A nanobody against a PqqD family protein: side chains at a strand-and-helix site

The target is a PqqD family protein from Actinomycetes, and the chain shown may be one domain of a longer protein. Members of this family are best known as small carriers of precursor peptides. The binder is a nanobody, a single antibody domain that meets its target mainly through three loops, CDR1, CDR2 and CDR3. The structures and the changes in binding described here are all computed; none has been measured in a laboratory.

Target sequence: MTMPYKLGQQFKFTQTEGGGVLLDLTKGEYWQLNELGALLVDRLSGGGLPRDVVEELAAAYPDSADRVDGDVRRLLDQLMGIGAIDHE

Starting nanobody: QVQLVESGGGLVQAGGSLRLSCAASGRTSSIDAIGWFRQAPGKEREFVAAIILSIDLTYYADSVKGRFTISRDNAKNTVYLQMNSLKPEDTAVYYCAAAGRSDDLFISANSFDYWGQGTQVTVSS

Predicted starting complex, target first:
């Protein structure tokens, strides 16, 4: 089974009260995610496609719909750049 | 804008204990996390332990789990590293580091950008 994105092996995602935290357990770096960031990571880790997540967010927040696609792509680039996520 | 000072290092026999302190000063309200890193001679700096202050979450390198405990004093801008069951392999300069808040849309904090001068820990066999 091939997922579009998966969490890098050295990373752990932990849900928090206001979002989530990505931890690099080897290097000790962390990224604290707000609610939207945690939702995005959860959906993608569960096998959701970026297009489907963008559509979900755009429908839920119509006043921001035109920027959601760009913001999601930017976050994915950041997470891929540090090795926190990868696609197959 | 943030200064970090480590203390509590020294010489100890294997099996012994030390407690390191990291005192933060300056614009400490911007600090989101404090961590401990170490560097032995001829080796790269490695992660030891960290606490994310905003959510009170601690995490550790596998090599120190169960032996080291990170904690904080809420009344002071100070974070501690309690090091028990010390081994010669723990010999290193220990650095305290701090991470500040971020203005990102999805990421509210990351990056250890502020560093102390380090304190020497030497564990003899």
């Amino acid at each position: 089974m091939t997922m579009p994105y998966k969490l890098g092996q050295q990373f752990k995602f932990t849900q928090t009260e206001g979002g989530g935290v990505l931890l690099d357990l080897t290097k000790g770096e962390y990224w604290q995610l707000n609610e939207l960031g945690a939702l995005l990571v959860d959906r993608l880790s569960g096998g959701g496609l970026p297009r489907d997540v963008v559509e979900e967010l755009a429908a839920a927040y119509p006043d921001s719909a035109d920027r959601v696609d760009g913001d999601v792509r930017r976050l994915l680039d950041q997470l891929m750049g540090i090795g926190a996520i990868d696609h197959e | 804008q943030v200064q970090l000072v480590e203390s509590g290092g020294g010489l100890v026999q294997a099996g012994g204990s030390l407690r390191l302190s990291c005192a933060a000063s300056g614009r400490t309200s911007s600090i989101d996390a404090i961590g401990w890193f170490r560097q032995a001679p001829g080796k790269e700096r490695e992660f030891v332990a960290a606490i994310i202050l905003s959510i009170d979450l601690t995490y550790y390198a596998d090599s120190v789990k169960g032996r080291f405990t990170i904690s904080r004093d809420n009344a002071k801008n100070t974070v501690y590293l309690q090091m028990n069951s010390l081994k010669p392999e723990d010999t290193a300069v220990y650095y305290c580091a701090a991470a500040g808040r971020s203005d990102d849309l999805f990421i509210s904090a990351n990056s250890f950008d502020y560093w102390g001068q380090g304190t020497q820990v030497t564990v003899s066999s």

Residues are numbered sequentially along each chain. The target site combines strands, a connecting loop and a helix. The strands supply Lys12, Thr14, Val21 and Leu23, then Gly28 to Leu33; the loop between them holds Leu25 and Lys27, and the helix offers Leu75, Gln78 and Leu79. The surface is therefore mixed, with greasy patches, the aromatic rings of Tyr30 and Trp31, the acidic Glu29 and exposed backbone. In the starting model, the binder's CDR3 lies along the strand from Glu29 to Gln32 and reaches the helix, while CDR2 covers Val21, Leu23 and Gly28.

The first mutant carries S108P + A109K + F112Y, all in CDR3. The effect of S108P + A109K + F112Y on binding, judged against the starting design, is predicted to be an improvement. Ser108 pairs with target Gln32 through its backbone and also through its side chain; Pro108 keeps only the backbone pairing. Ala109 rests on Tyr30, whereas Lys109 forms a salt bridge with Glu29 and lies against Trp31. Phe112 touches Glu29 and Tyr30; Tyr112 instead packs against Gly28 and hydrogen-bonds to its backbone. The new charge pairing may help, but the three substitutions are not separated. All three enter the working design.

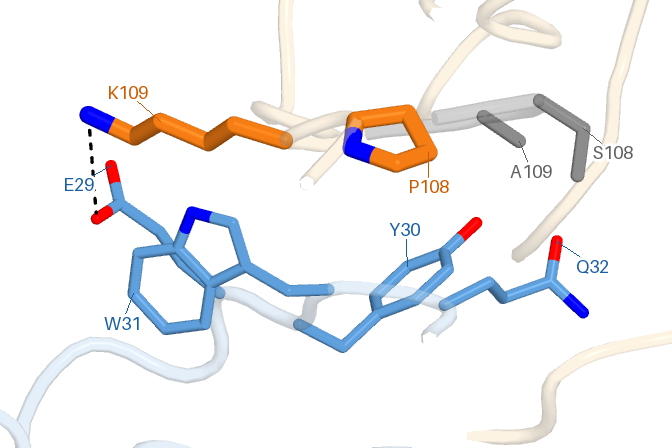
S108P and A109K near target residues Glu29, Tyr30, Trp31 and Gln32, with the old side chains in gray, the new ones in orange, the target's residues in blue, and the old binder laid onto the new pose. The close-ups each come from a single predicted structure, whose polar contacts are dashed; the description keeps to bonds found in a majority of the models.

The next mutant is N110Y, in the same loop. Probably, N110Y leaves the binder holding the target much more tightly. Asn110 pairs with target Tyr30 through backbone atoms and packs against it. Tyr110 keeps both contacts and also reaches Gln32. The likely gain is a broad aromatic side chain beside the ring of Tyr30. The working design now includes N110Y.

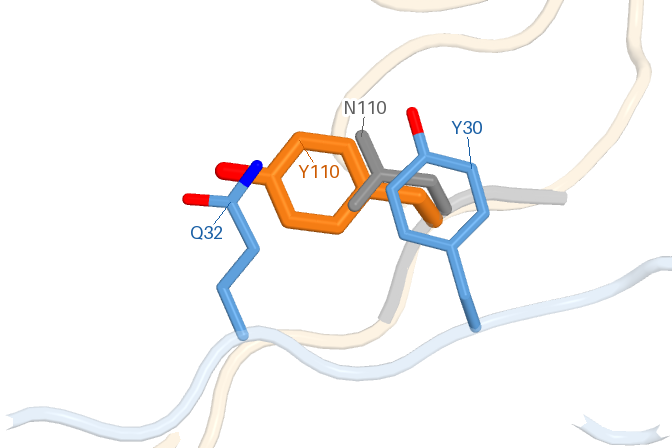
N110Y beside target residues Tyr30 and Gln32.

Y59R changes a CDR2 residue. Computed for Y59R: weaker binding to the target. Tyr59 packs on Leu23, Leu25 and Gly28, and its side chain hydrogen-bonds to the backbone of Gly28. Arg59 turns to Thr14, gaining a hydrogen bond there and keeping contact with Leu23, but gives up Leu25 and Gly28. The new bond probably does not repay those losses. Tyr59 stays.

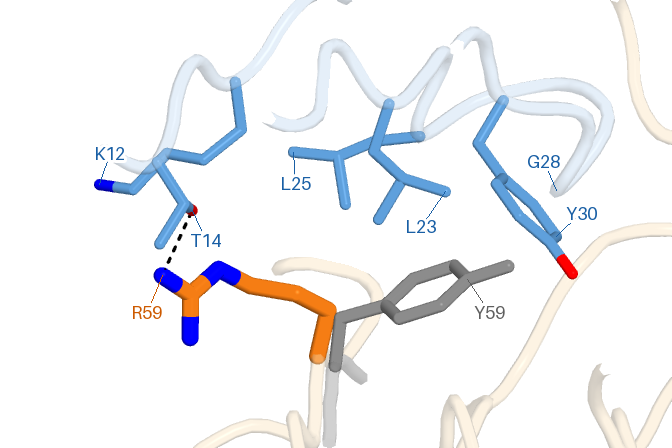
Y59R among target residues Lys12, Thr14, Leu23, Leu25, Gly28 and Tyr30.

P108L returns to the CDR3 position that pairs with Gln32. The grip of the P108L variant on the target, as modelled, loosens greatly. Pro108 makes a backbone hydrogen bond to Gln32, but the complex with Leu108 cannot be placed reliably, so its contacts explain nothing. One plausible factor is the loss of proline's rigid ring, which restrains the loop. The working design keeps Pro108.

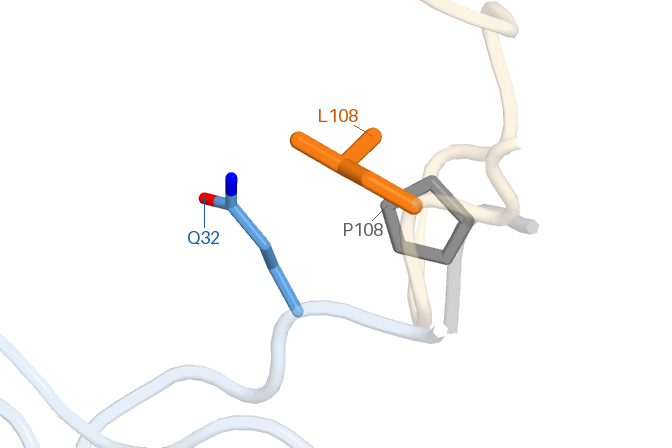
P108L near target residue Gln32.

D32Y + I55V + Y59F alters CDR1 and CDR2 together. Were the binder to take on D32Y + I55V + Y59F, the expected result would be a large loss of binding. Asp32 hydrogen-bonds to Tyr30 and Gln32, Ile55 lies only lightly against Thr16 and Val21, and Tyr59 holds Gly28 as before. No reliable arrangement emerges for the mutant. Phe59 lacks the hydroxyl needed for Tyr59's hydrogen bond, which may contribute, but the share of each substitution is unknown. None is carried forward.

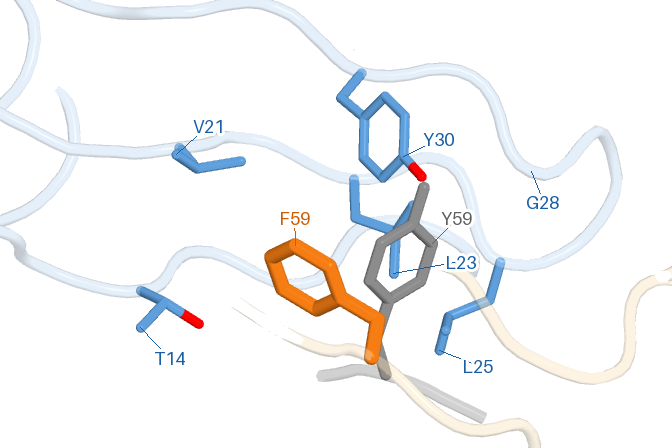
Y59F among target residues Thr14, Val21, Leu23, Leu25, Gly28 and Tyr30.

L105G trims a side chain near the start of the CDR3 contact stretch. In silico, the L105G variant's affinity improves over the working design. Neither Leu105 nor Gly105 holds a lasting contact with the target, and the one change seen is that the binder's Phe47 now also meets Leu25. The contacts do not really explain the gain; perhaps a greasy side chain without a partner is simply no asset here. L105G joins the working design.

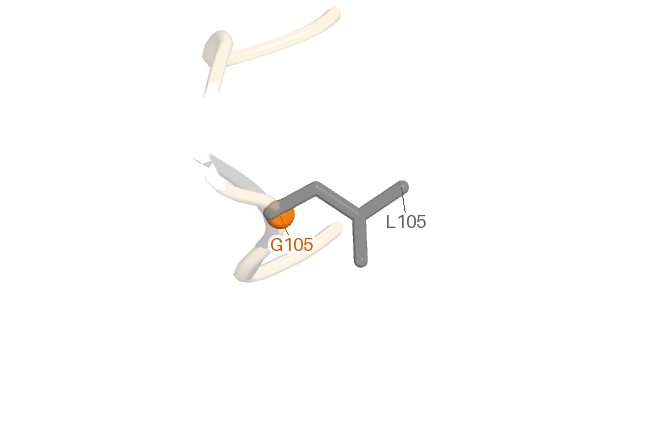
L105G, at a position with no target residue close enough to be drawn.

Y112T shortens the side chain that meets Gly28. The effect of Y112T on binding, judged against the working design, is predicted to be a large reduction. Thr112 still hydrogen-bonds to the backbone of Gly28 but no longer packs on it, and the whole pose shifts. Tyr59 leaves Gly28 for Lys12 and Thr14, and Phe47 loses Lys27. Threonine is probably too small to replace the tyrosine's packing. Tyr112 is retained.

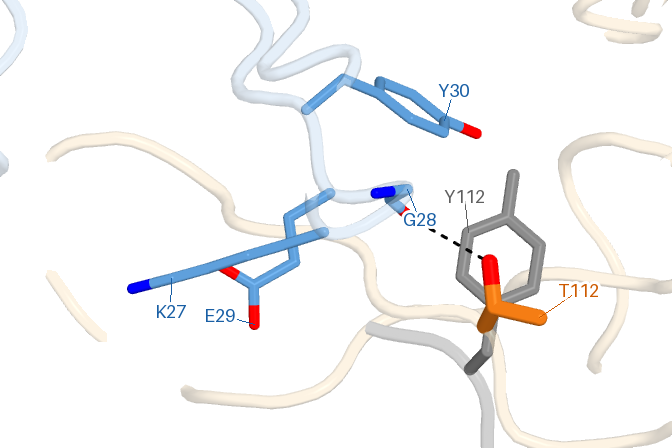
Y112T near target residues Lys27, Gly28, Glu29 and Tyr30.

Y110L exchanges an aromatic side chain for a greasy, non-aromatic one. Probably, Y110L leaves the binder holding the target much less tightly. Leu110 keeps the backbone pairing with Tyr30, packs on that residue and touches Gln32 as well. Since the contacts look well preserved, the missing aromatic ring is the likeliest difference. The working design keeps Tyr110.

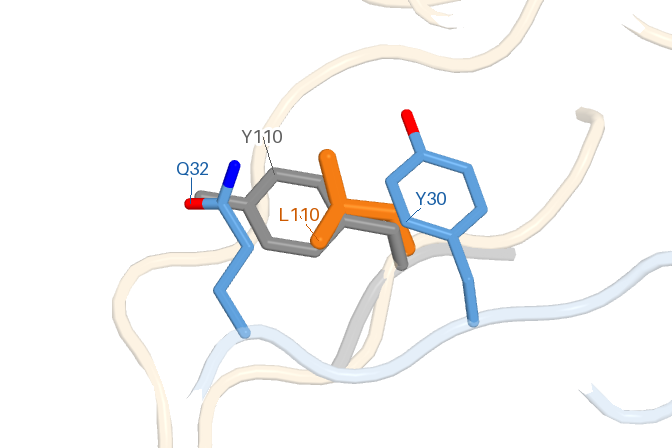
Y110L beside target residues Tyr30 and Gln32.

A33Y enlarges a small CDR1 residue. Computed for A33Y: much weaker binding to the target. Ala33 sits against target Tyr30; with Tyr33, the complex has no dependable pose and no contacts can be compared. The added bulk may be hard to fit beside Tyr30. Ala33 remains.

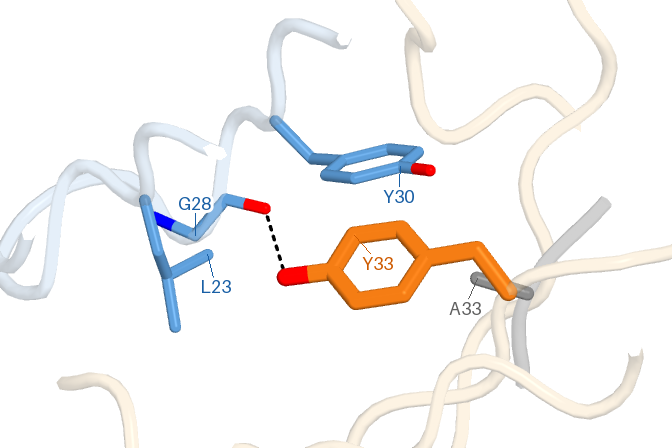
A33Y near target residues Leu23, Gly28 and Tyr30.

Y59I puts a greasy, non-aromatic side chain at the CDR2 position. The grip of the Y59I variant on the target is predicted to loosen. Ile59 packs on Lys12 and Val21, abandoning Leu23, Leu25 and Gly28 along with the hydrogen bond to Gly28. Around it, Phe47 loses Lys27 and Gly28 but gains Leu23, and Ser111 drops its bond to Glu29. Isoleucine cannot make tyrosine's side-chain hydrogen bond, a probable part of the cost. Tyr59 stays in place.

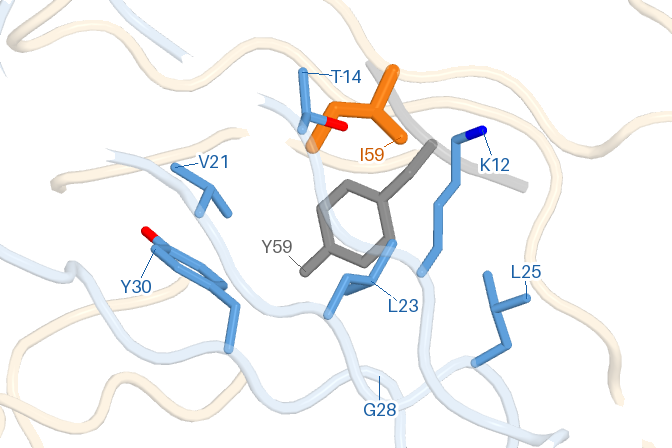
Y59I among target residues Lys12, Thr14, Val21, Leu23, Leu25, Gly28 and Tyr30.

P108S restores the starting residue within the current background. Were the binder to take on P108S, the expected result would be a large loss of binding. Ser108 keeps the backbone pairing with Gln32, while neighbouring Ile107 loses Leu79. That small change hardly accounts for the size of the effect; losing proline's restraint on the loop is a possible reason. Pro108 is kept.

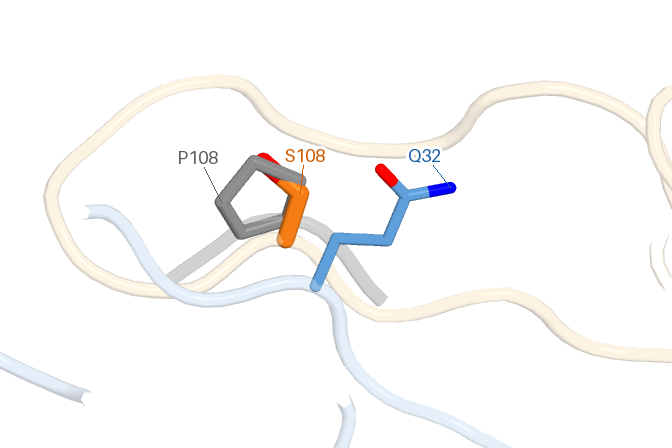
P108S near target residue Gln32.

F106H + K109V + Y110N changes three CDR3 residues. In silico, the affinity of the F106H + K109V + Y110N variant declines relative to the working design. Phe106 packs on Arg74, Leu75 and Gln78, where His106 makes only light contact. Val109 still meets Trp31 but loses the salt bridge with Glu29, as an uncharged side chain must. Asn110 keeps its contacts with Tyr30, yet Pro108 loses its pairing with Gln32. The individual contributions cannot be separated, and none of the three is adopted.

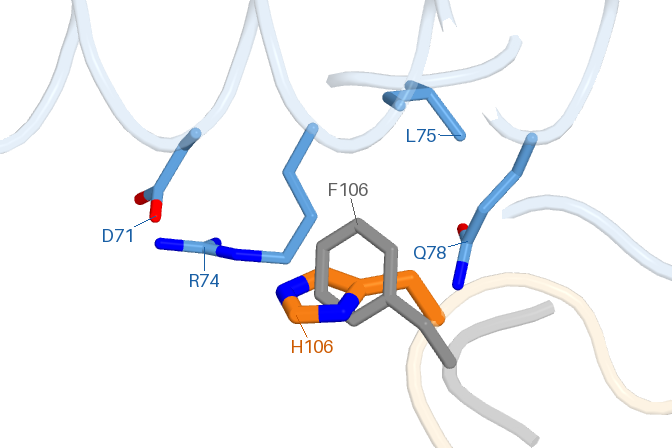
F106H near target residues Asp71, Arg74, Leu75 and Gln78.

P108T tries a branched polar residue in place of proline. The effect of P108T on binding, judged against the working design, is predicted to be a large reduction. Thr108 retains the backbone bond to Gln32, and Phe106 even gains a backbone pairing with Asn34 and contacts with Leu36 and Asp71. These additions evidently do not compensate in the model; again, the lost rigidity of proline may matter. The working design is unchanged.

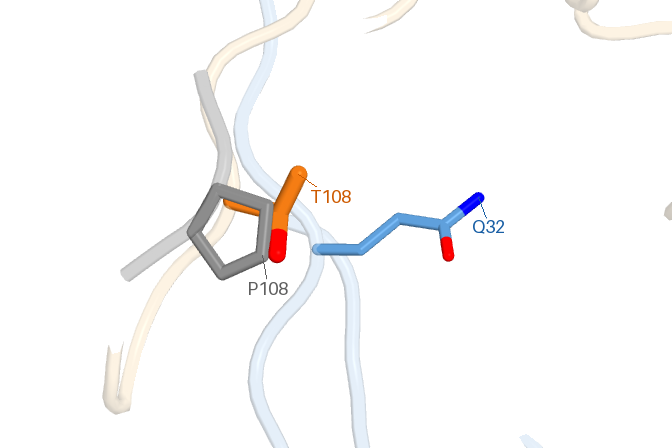
P108T near target residue Gln32.

P108S + K109R + Y110N combines three neighbouring substitutions. Probably, P108S + K109R + Y110N leaves the binder holding the target much less tightly. Arg109 preserves both the salt bridge with Glu29 and the packing on Trp31, and the backbone pairings at 108 and 110 survive. Elsewhere, Tyr112 no longer packs on Gly28 and Ser111 loses Glu29. P108S alone is already predicted to be very costly, so it may account for much of the loss; the effect of K109R remains unresolved. All three are set aside.

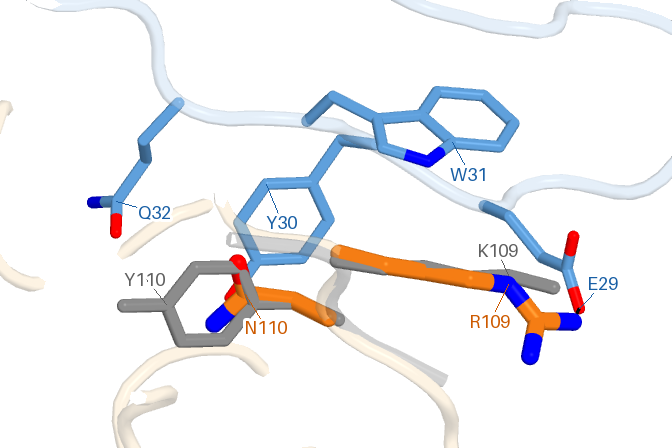
K109R and Y110N near target residues Glu29, Tyr30, Trp31 and Gln32.

I107F enlarges the side chain that reaches the helix. Computed for I107F: essentially unaltered binding to the target. Phe107 covers the same residues as Ile107, namely Trp31, Leu33, Leu75, Gln78 and Leu79, though the backbone hydrogen bond from residue 107 to Gln78 disappears. Either greasy side chain seems to suit this pocket of mostly greasy neighbours. The working design keeps Ile107.

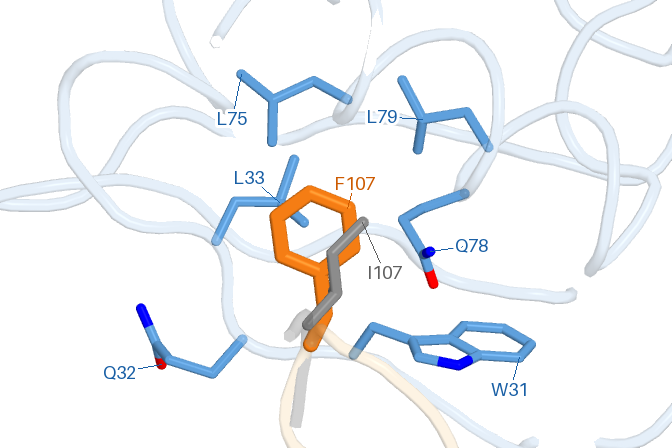
I107F among target residues Trp31, Gln32, Leu33, Leu75, Gln78 and Leu79.

F106K places a charged side chain beside the helix. The grip of the F106K variant on the target is predicted to tighten. Phe106 packs on Arg74, Leu75 and Gln78; Lys106 touches only Gln78, and Asp32 loses its bond to Tyr30. Fewer contacts accompany the better result, so they do not explain it, though a polar side chain is at least compatible with Gln78. F106K enters the working design.

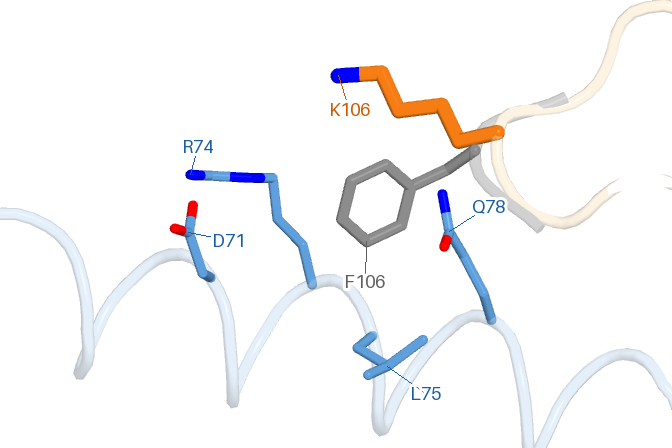
F106K near target residues Asp71, Arg74, Leu75 and Gln78.

A33R brings both bulk and charge to CDR1. Were the binder to take on A33R, the expected result would be a large loss of binding. Arg33 still packs on Tyr30, but Leu57 loses Val21 and Ser111 loses its hydrogen bond to Glu29. A long side chain probably disturbs the fit where alanine is small enough. Ala33 is kept.

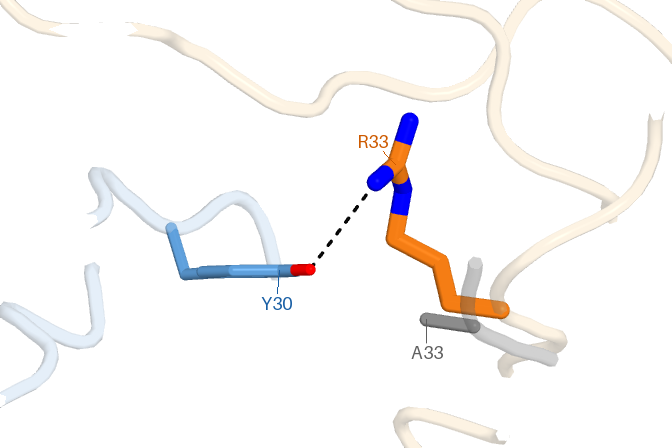
A33R beside target residue Tyr30.

The best design overall is therefore the one completed by F106K. It carries L105G, F106K, S108P, A109K, N110Y and F112Y, and is predicted to bind far better than the starting nanobody.

Best design: QVQLVESGGGLVQAGGSLRLSCAASGRTSSIDAIGWFRQAPGKEREFVAAIILSIDLTYYADSVKGRFTISRDNAKNTVYLQMNSLKPEDTAVYYCAAAGRSDDGKIPKYSYDYWGQGTQVTVSS

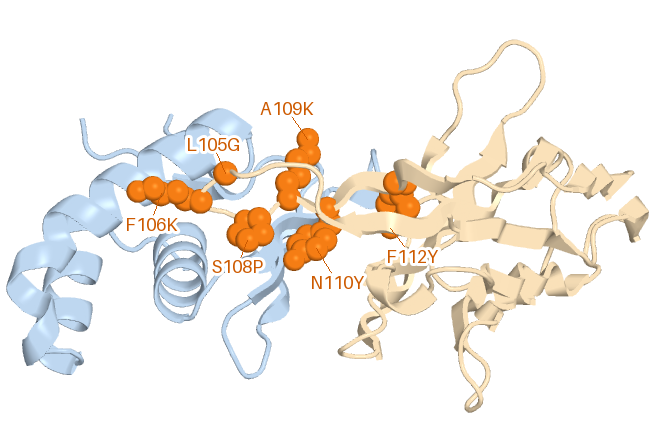
The whole complex, with the target in pale blue, the binder in pale orange, and the side chains that differ from the starting design shown as orange spheres.

What this target wants from a binder, as far as the predictions favor anything, is a CDR3 that follows the strand from Gly28 to Gln32 and also reaches the helix. Position 108 favors proline: leucine, serine and threonine are each predicted to be much worse. Position 110 favors tyrosine over asparagine and leucine, which points to an aromatic side chain beside Tyr30. Position 112 needs more than a hydrogen bond to Gly28, since threonine keeps that bond and still fares badly; tyrosine also supplies packing. At 107, a large greasy side chain suits Trp31, Leu33 and the helix, with isoleucine and phenylalanine about equal.

Lys109 is a sensible partner for Glu29, but its own contribution is never isolated. In CDR2, Tyr59 is favored for joining greasy contacts to a hydrogen bond with Gly28; arginine and isoleucine both lose that combination. In CDR1, position 33 should stay small, as tyrosine and arginine are both predicted to be very costly. Glycine at 105 and lysine at 106 are favored too, though for reasons the contacts leave open. The broader caution is that keeping a backbone hydrogen bond, or adding contacts nearby, does not by itself preserve predicted binding.